Antibody Fv designs against a Micrococcales plasmid stabilization protein

Target sequence: MTARRVVSTRRADEDIVRALEGYLEAEAREAASDLIQALQDARDLLSMHPSLGSARHAAETGILELRSLALRRFPFILFYTDDADAVRIHRVLHSSRDLPAELTGD

Starting Fv: VH: QVQLVQSGAEVKKPGASVKVSCKASGYTSTRYNMHWVRQAPGQGLEWMGEIRSKGGRKNYNEKFNTRVTMTRDTSTSTVYMELSSLRSEDTAVYYCVLEEIINPVYAFAYWGQGTTVTVSS VL: DIQLTQSPSFLSASVGDRVTITCSASTSIYNLEWYQQKPGKAPKLLIYTADKLQSGVPSRFSGSGSGTEFTLTISSLQPEDFATYYCHQLYIDSSTFGQGTKLEIK

This is the structural model for those sequences.
């Protein structure tokens, strides 16, 4: 099996920064470090297993290739597509958010 | 295959302590944690806490925080759970549970056989 | 902390019936697991990430749901399915089981 290139959008990078800032502002430095590791583990999994994530949000959003992978032990969800050129992470959202609304914009 | 083997049944008096062991063999990852879950007769499952395989970090359910101690002996691949100041309501089956990757996600994949602890006056 | 509430707590059914058990979470979660426990035995994983079937579990079992509402379905009840079923979730600082659903033969 050939590893796929995994990339993130600017919006996904902003989501990640926001999540990390939340833990750092709460002085939860160990949790912030664990979140960084969870993100790296998720990217490694997606590189080897791009179809790993759930497709359960695809119909609600109208994005048929949309998949989601929850971060281990964190309430954050990676939303991604397996594109021809790369596995592309579009968003990293807290599970308490209105996910269909967040994924379709506005 | 991963196997979790626990120490044998215990009978204790109120106020005593019990220490249950869980020996793991055949596991494939060093990044996952050992958990303890108990079940009183006729009751549901109750999570007691965890000890991480690396660093020895512990995370206890607040209900047990003052009475539970979890430790690890890496030389024997054994995890221990000690519960002090025992009461009759601590009568239960105690399970160790390995949080492990089950291709491709993490779950409570492997359970020990359970250790019955009876606290009787 | 996250509370999981199962419904019903007790269910009586016949071989061949379609059975549905629900799990409600106090906040939106993404990773929900289902376990089966037979008397005198350790729980056994059936479903992970809400809708994925564990290896070796019969295809009559299925899971669905998102947000705060999740469902375990047995499409045609077999004699060996009489057991207690638990939903479960794990985040960085807590693990929660539902109170259980006892499924008995009618």

The site on this plasmid stabilization protein included a helical face bearing Glu30, Asp34 and Asp41, a loop running from Leu71 to Pro75, and a patch around Arg56, Ala70 and Ile77. All structures and binding outcomes here were computed, and none was measured. Binder residues are marked HC (heavy chain) or LC (light chain), and unmarked residues are the target's. Numbering is sequential along each chain. Each design was made from the best one so far, called the reference.

The first design, HC Arg31 to Thr with LC Tyr91 to Glu, was predicted to bind more weakly than the starting Fv. HC Arg31 had rested against Gln37 and formed a salt bridge with Asp41, while LC Tyr91 had lain against Phe74 and Pro75. No reliable pose emerged, so the new contacts were unknown, but losing the charge pair or the ring may have mattered.

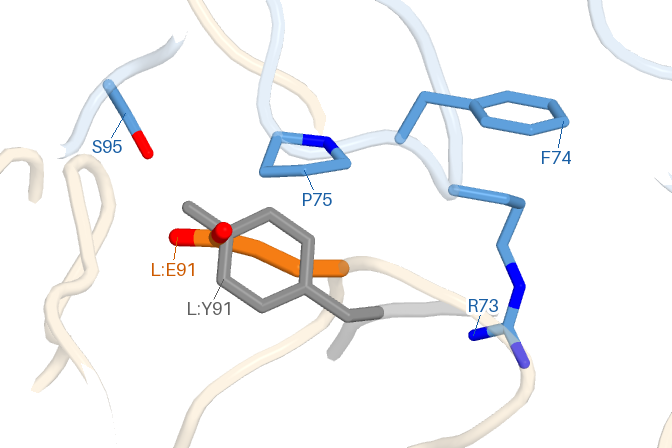
LC Tyr91 to Glu is shown near Arg73, Phe74 and Pro75, with the old side chain gray, the new one orange and target residues blue. In every panel, a dashed line is a polar contact in that particular model; the text follows the consensus of the predictions, so the two can differ.

The variant with HC Glu99 to Asp and HC Tyr106 to Glu performed worse than the reference in prediction. HC Glu99 had formed salt bridges with Arg72 and Arg73, and HC Tyr106 had leaned on Arg72. The variant could not be placed with confidence. Aspartate keeps the charge but may have been too short, and the aromatic contact was removed at the same time.

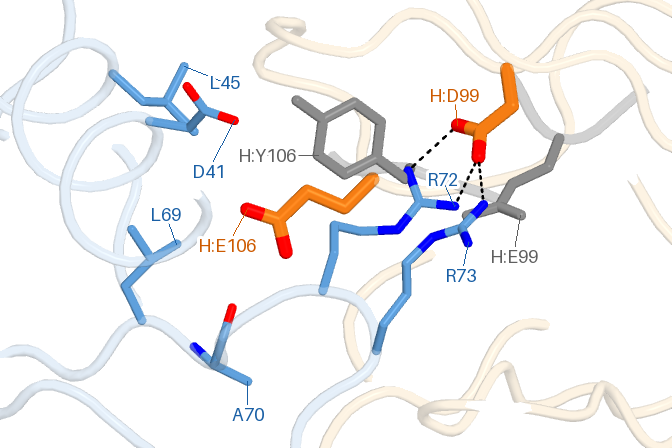
HC Glu99 to Asp and HC Tyr106 to Glu are shown with Leu69, Arg72 and Arg73.

Changing HC Glu99 to Tyr and HC Ile101 to Glu lowered predicted affinity. Tyrosine could not supply the negative charge that had paired with Arg72 and Arg73, a plausible cost. HC Ile101 had only grazed Leu45, and with the new pose uncertain, its part was unclear.

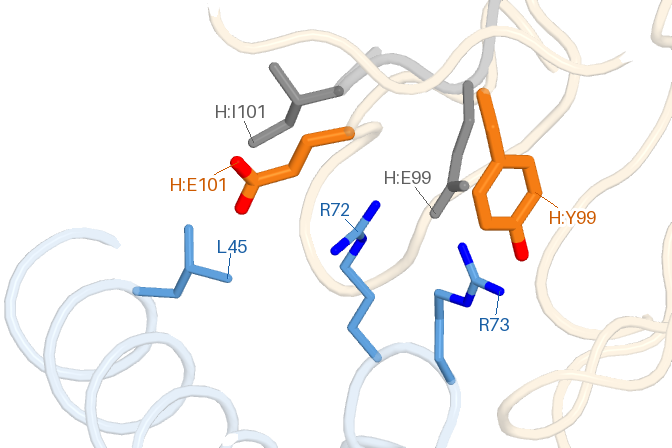
HC Glu99 to Tyr and HC Ile101 to Glu are overlaid on the reference pose beside Leu45, Arg72 and Arg73.

Adding HC His35 to Ser and LC Tyr30 to Phe was expected to weaken binding. HC His35 had made only marginal contact with Arg73. LC Tyr30 had nestled among Arg56, His57, Ser68, Ala70, Ile77 and Leu99, with a hydrogen bond to Ser68. Phenylalanine keeps the ring without the hydroxyl, which may have cost that bond, though there was no dependable pose to check.

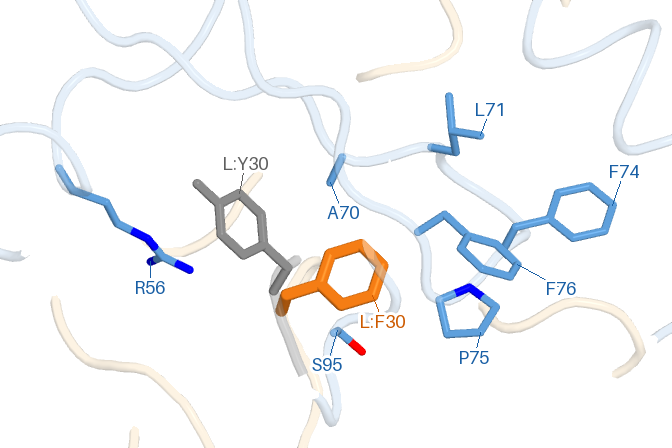
LC Tyr30 to Phe is shown with Arg56, Ala70, Phe74 and Ser95.

A design combining HC Arg57 to Tyr, LC Ile29 to Leu and LC Tyr30 to Asp was computed to bind less well than the reference. It gave up the charge that linked HC Arg57 to the target's Glu30 and Asp34, along with the broadly packed ring of LC Tyr30. LC Ile29 had merely brushed Ser95. The pose was unresolved, and either of the larger losses could have been responsible.

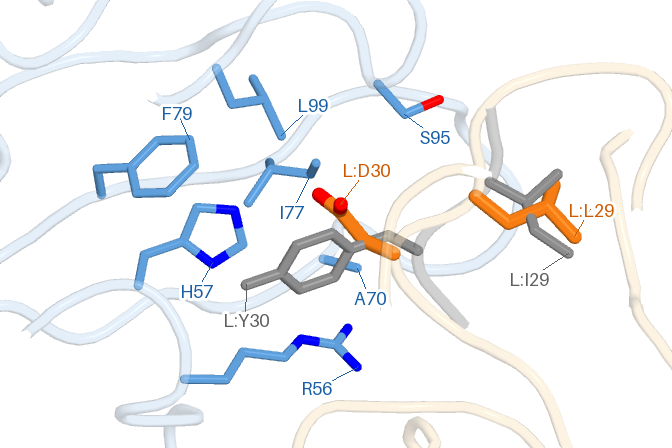
LC Tyr30 to Asp and LC Ile29 to Leu are overlaid on the reference pose near Arg56, His57, Ile77 and Ser95.

Together, HC Asn33 to Asp, LC Tyr30 to Lys and LC Asn31 to Gly reduced modelled affinity. Both asparagines had been peripheral, HC Asn33 near Arg72 and Arg73, and LC Asn31 near Ala70. Lysine would put a positive charge where the ring had met Arg56, so repulsion was one possible cause, although no convincing complex was found.

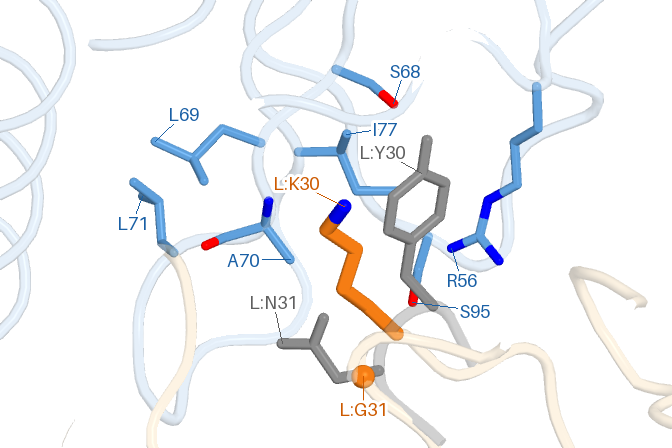
LC Tyr30 to Lys and LC Asn31 to Gly are overlaid on the reference pose near Arg56, Ser68 and Ala70.

Introducing HC Arg52 to Gly and LC Ile92 to Leu was predicted to loosen binding. HC Arg52 had sat close to the like-charged Arg73. LC Ile92 had touched Ala31 and Phe74 while its backbone hydrogen-bonded to Arg73. The variant had no trustworthy pose. Any relief from repulsion was perhaps outweighed by glycine's flexibility or leucine's different branching.

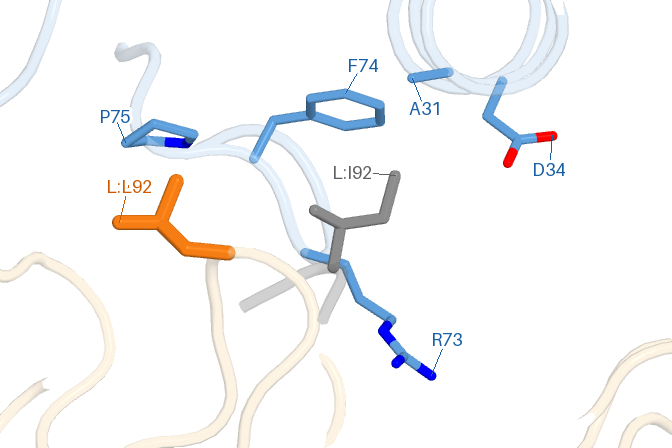
LC Ile92 to Leu is overlaid on the reference pose beside Ala31, Arg73 and Phe74.

The variant with HC Ala109 to Glu, LC Tyr30 to Glu and LC Tyr91 to Gly outperformed the starting Fv in prediction and became the reference. LC Glu30 traded the ring's broad packing for a salt bridge with Arg56, keeping contact with Ala70. LC Gly91 lost the contacts with Phe74 and Pro75 and only skimmed Arg73, while HC position 109 made no steady contact before or after. The pose shifted, bringing HC Ile102 against Asp44 and breaking hydrogen bonds from LC Ser28, LC Thr49 and LC Ile92. The new charge pair may have helped, but its effect was not isolated.

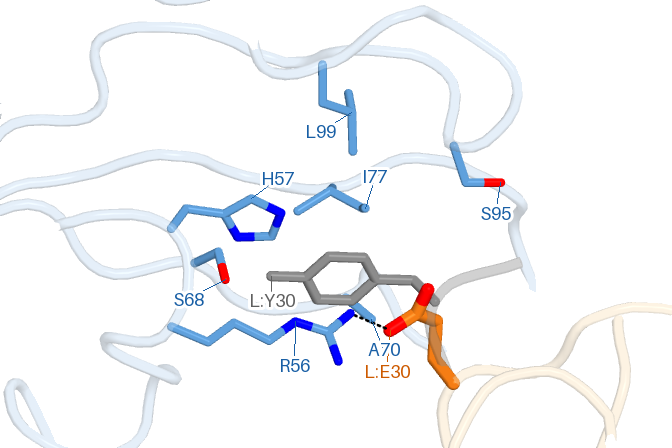
LC Tyr30 to Glu is shown with Arg56, His57, Ala70 and Ile77.

Mutating HC Arg52 to Asp, HC Asn103 to Gln and LC Gly91 to Glu sharply lowered predicted affinity. In the reference, HC Arg52 had formed a salt bridge with Asp34 despite lying near Arg73, so aspartate there may have turned attraction into repulsion. The backbone of HC Asn103 had bonded to Arg72, and LC Gly91 had hardly met Arg73. The new contacts could not be established.

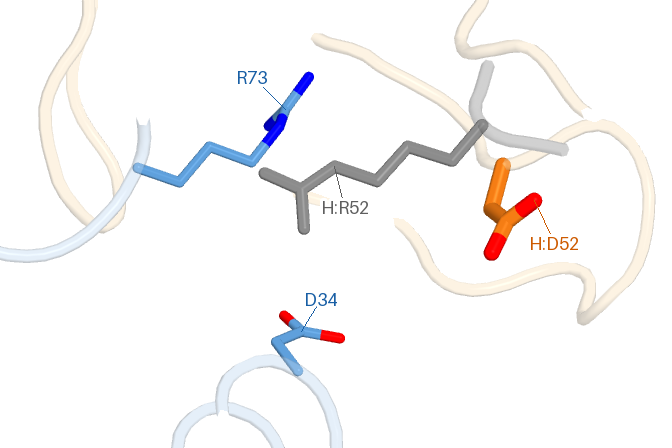
HC Arg52 to Asp is shown with Asp34 and Arg73.

Adding HC Phe108 to Glu and LC Ile92 to Thr was expected to make binding much tighter, and both mutations were kept. LC Ile92 had simply rested on Arg73 and Phe74. Threonine, similarly branched but bearing a hydroxyl, kept the Phe74 contact and hydrogen-bonded to Arg73 through both backbone and side chain. The pose shifted again: HC Pro104 settled against Ala38, Asp41 and Ala42, while HC Arg31 and HC Ile102 left Asp44 and HC Ile101 left Asp41. Neither residue at HC position 108 touched the target steadily, though an indirect effect was possible.

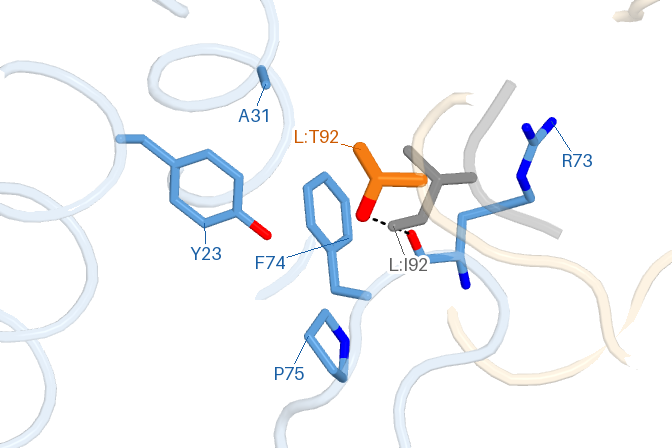
LC Ile92 to Thr is shown with Tyr23, Arg73 and Phe74.

The design with LC Ile29 to Gln, LC Thr49 to Gln and LC Leu90 to Ser fared worse than the reference when modelled. LC position 29 remained at the fringe of Ser95. LC Gln49 exchanged a faint contact with Arg56 for packing against Ala70 and a hydrogen bond to its backbone. However, LC Ser90 scarcely reached Arg73, which leucine had packed against, and LC Asn31 lost its bond to the Arg72 backbone. These losses apparently outweighed the gain.

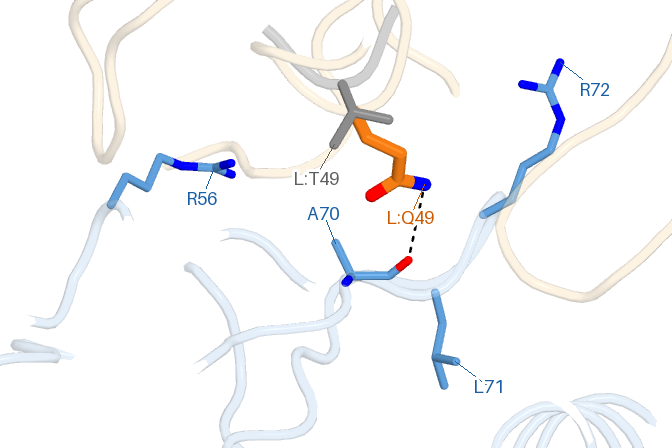
LC Thr49 to Gln is shown with Arg56, Ala70 and Arg72.

Changing LC Glu30 to Asp and LC Ser94 to Phe decreased computed affinity. The shorter acid kept the Arg56 salt bridge and the contacts with Ala70 and Ile77, and its backbone gained a bond to Arg56, but the hydrogen bond to His57 disappeared. LC Ser94 had lightly touched Arg73, whereas phenylalanine found no steady partner. Either mutation could have accounted for the drop.

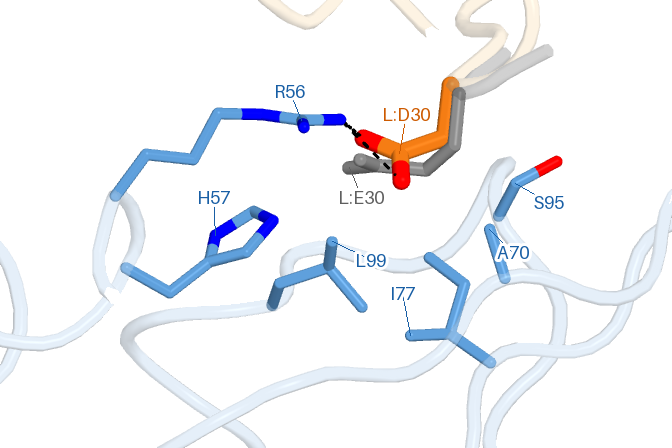
LC Glu30 to Asp is shown with Arg56, His57, Ala70 and Ile77.

Introducing HC Glu99 to Tyr and LC Leu90 to Ser was predicted to make binding far weaker. HC Glu99 had paired with Arg72 and Arg73, and LC Leu90 had pressed against Arg73. No reliable pose remained, probably because this arginine pair lost a countercharge and a nonpolar support at once.

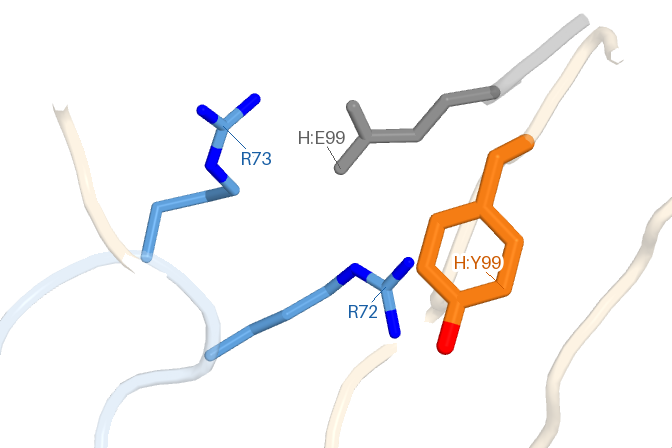
HC Glu99 to Tyr is overlaid on the reference pose beside Arg72 and Arg73.

The variant with LC Ser28 to Gly and LC Ala50 to Val was predicted to bind better than the reference and replaced it. LC Gly28 kept the backbone hydrogen bond to Ser95 but gave up contact with Ser96. LC Val50 lay against Arg56, which alanine had barely reached, so the added nonpolar bulk may have filled a gap.

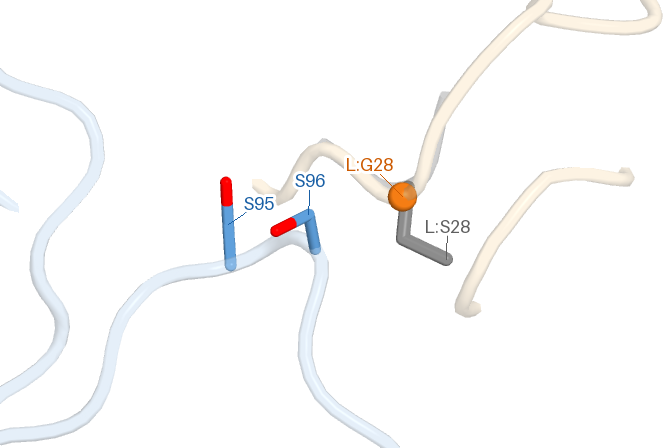
LC Ser28 to Gly is shown with Ser95 and Ser96.

Combining HC Arg52 to Ser, HC Arg57 to Tyr and HC Val105 to Pro greatly reduced predicted affinity. The arginines had formed salt bridges with the target's Asp34 and Glu30 respectively, and HC Val105 had touched Leu69. The complex could not be modelled confidently. Losing both charges was a likely cause, and proline may also have distorted CDR-H3.

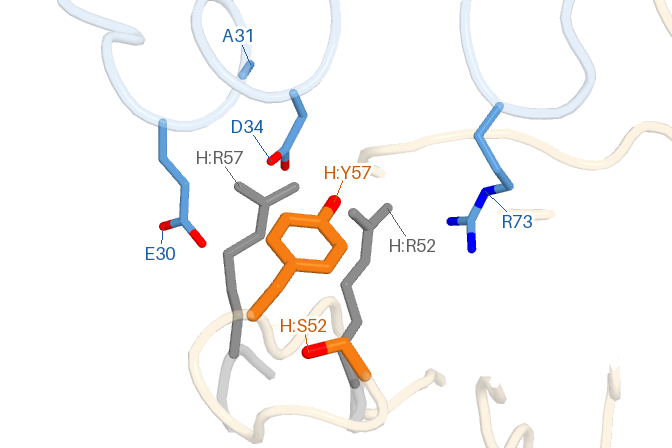
HC Arg57 to Tyr and HC Arg52 to Ser are overlaid on the reference pose near the target's Glu30, Asp34 and Arg73.

The best design overall carried HC Phe108 to Glu, HC Ala109 to Glu, LC Ser28 to Gly, LC Tyr30 to Glu, LC Ala50 to Val, LC Tyr91 to Gly and LC Ile92 to Thr. It was predicted to bind far better than the starting Fv, with a confidently modelled interface.

Final Fv: VH: QVQLVQSGAEVKKPGASVKVSCKASGYTSTRYNMHWVRQAPGQGLEWMGEIRSKGGRKNYNEKFNTRVTMTRDTSTSTVYMELSSLRSEDTAVYYCVLEEIINPVYAEEYWGQGTTVTVSS VL: DIQLTQSPSFLSASVGDRVTITCSASTGIENLEWYQQKPGKAPKLLIYTVDKLQSGVPSRFSGSGSGTEFTLTISSLQPEDFATYYCHQLGTDSSTFGQGTKLEIK

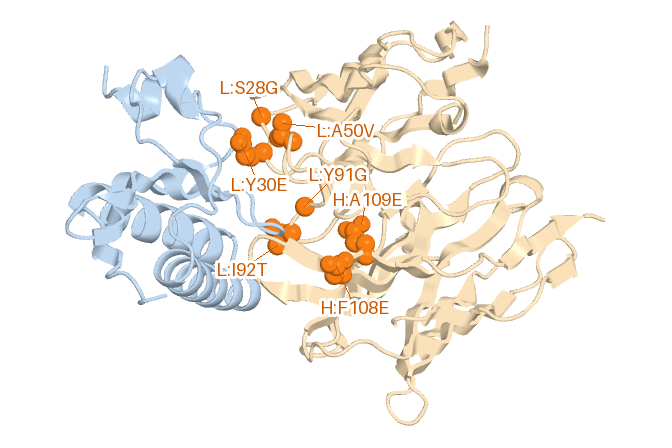
The final complex is shown with the target pale blue, the binder pale orange and side chains that differ from the start as orange spheres.

The predictions favored acids facing the target's arginines and bases facing its acidic helix. In the final complex, HC Glu99 bridged Arg72 and Arg73, supported by HC Glu50 at Arg73 and by HC Glu109 and LC Glu33 at Arg72. LC Glu30 and LC Asp51 paired with Arg56. On the helix, HC Arg52 and HC Lys54 met Asp34, and HC Arg57 met the target's Glu30. Around these charges, the favored design had nonpolar packing from LC Leu90, LC Val50, HC Pro104 and HC Val105, with the small LC Gly91 and LC Thr92 hydrogen-bonding to Arg73.

The predictions disfavored designs that replaced HC Glu99, HC Arg52 or HC Arg57, shrank LC Leu90 to Ser, put Glu at LC position 91, or put Phe, Lys or Asp at LC position 30. Because every mutation was made alongside others, these preferences were inferences from combinations.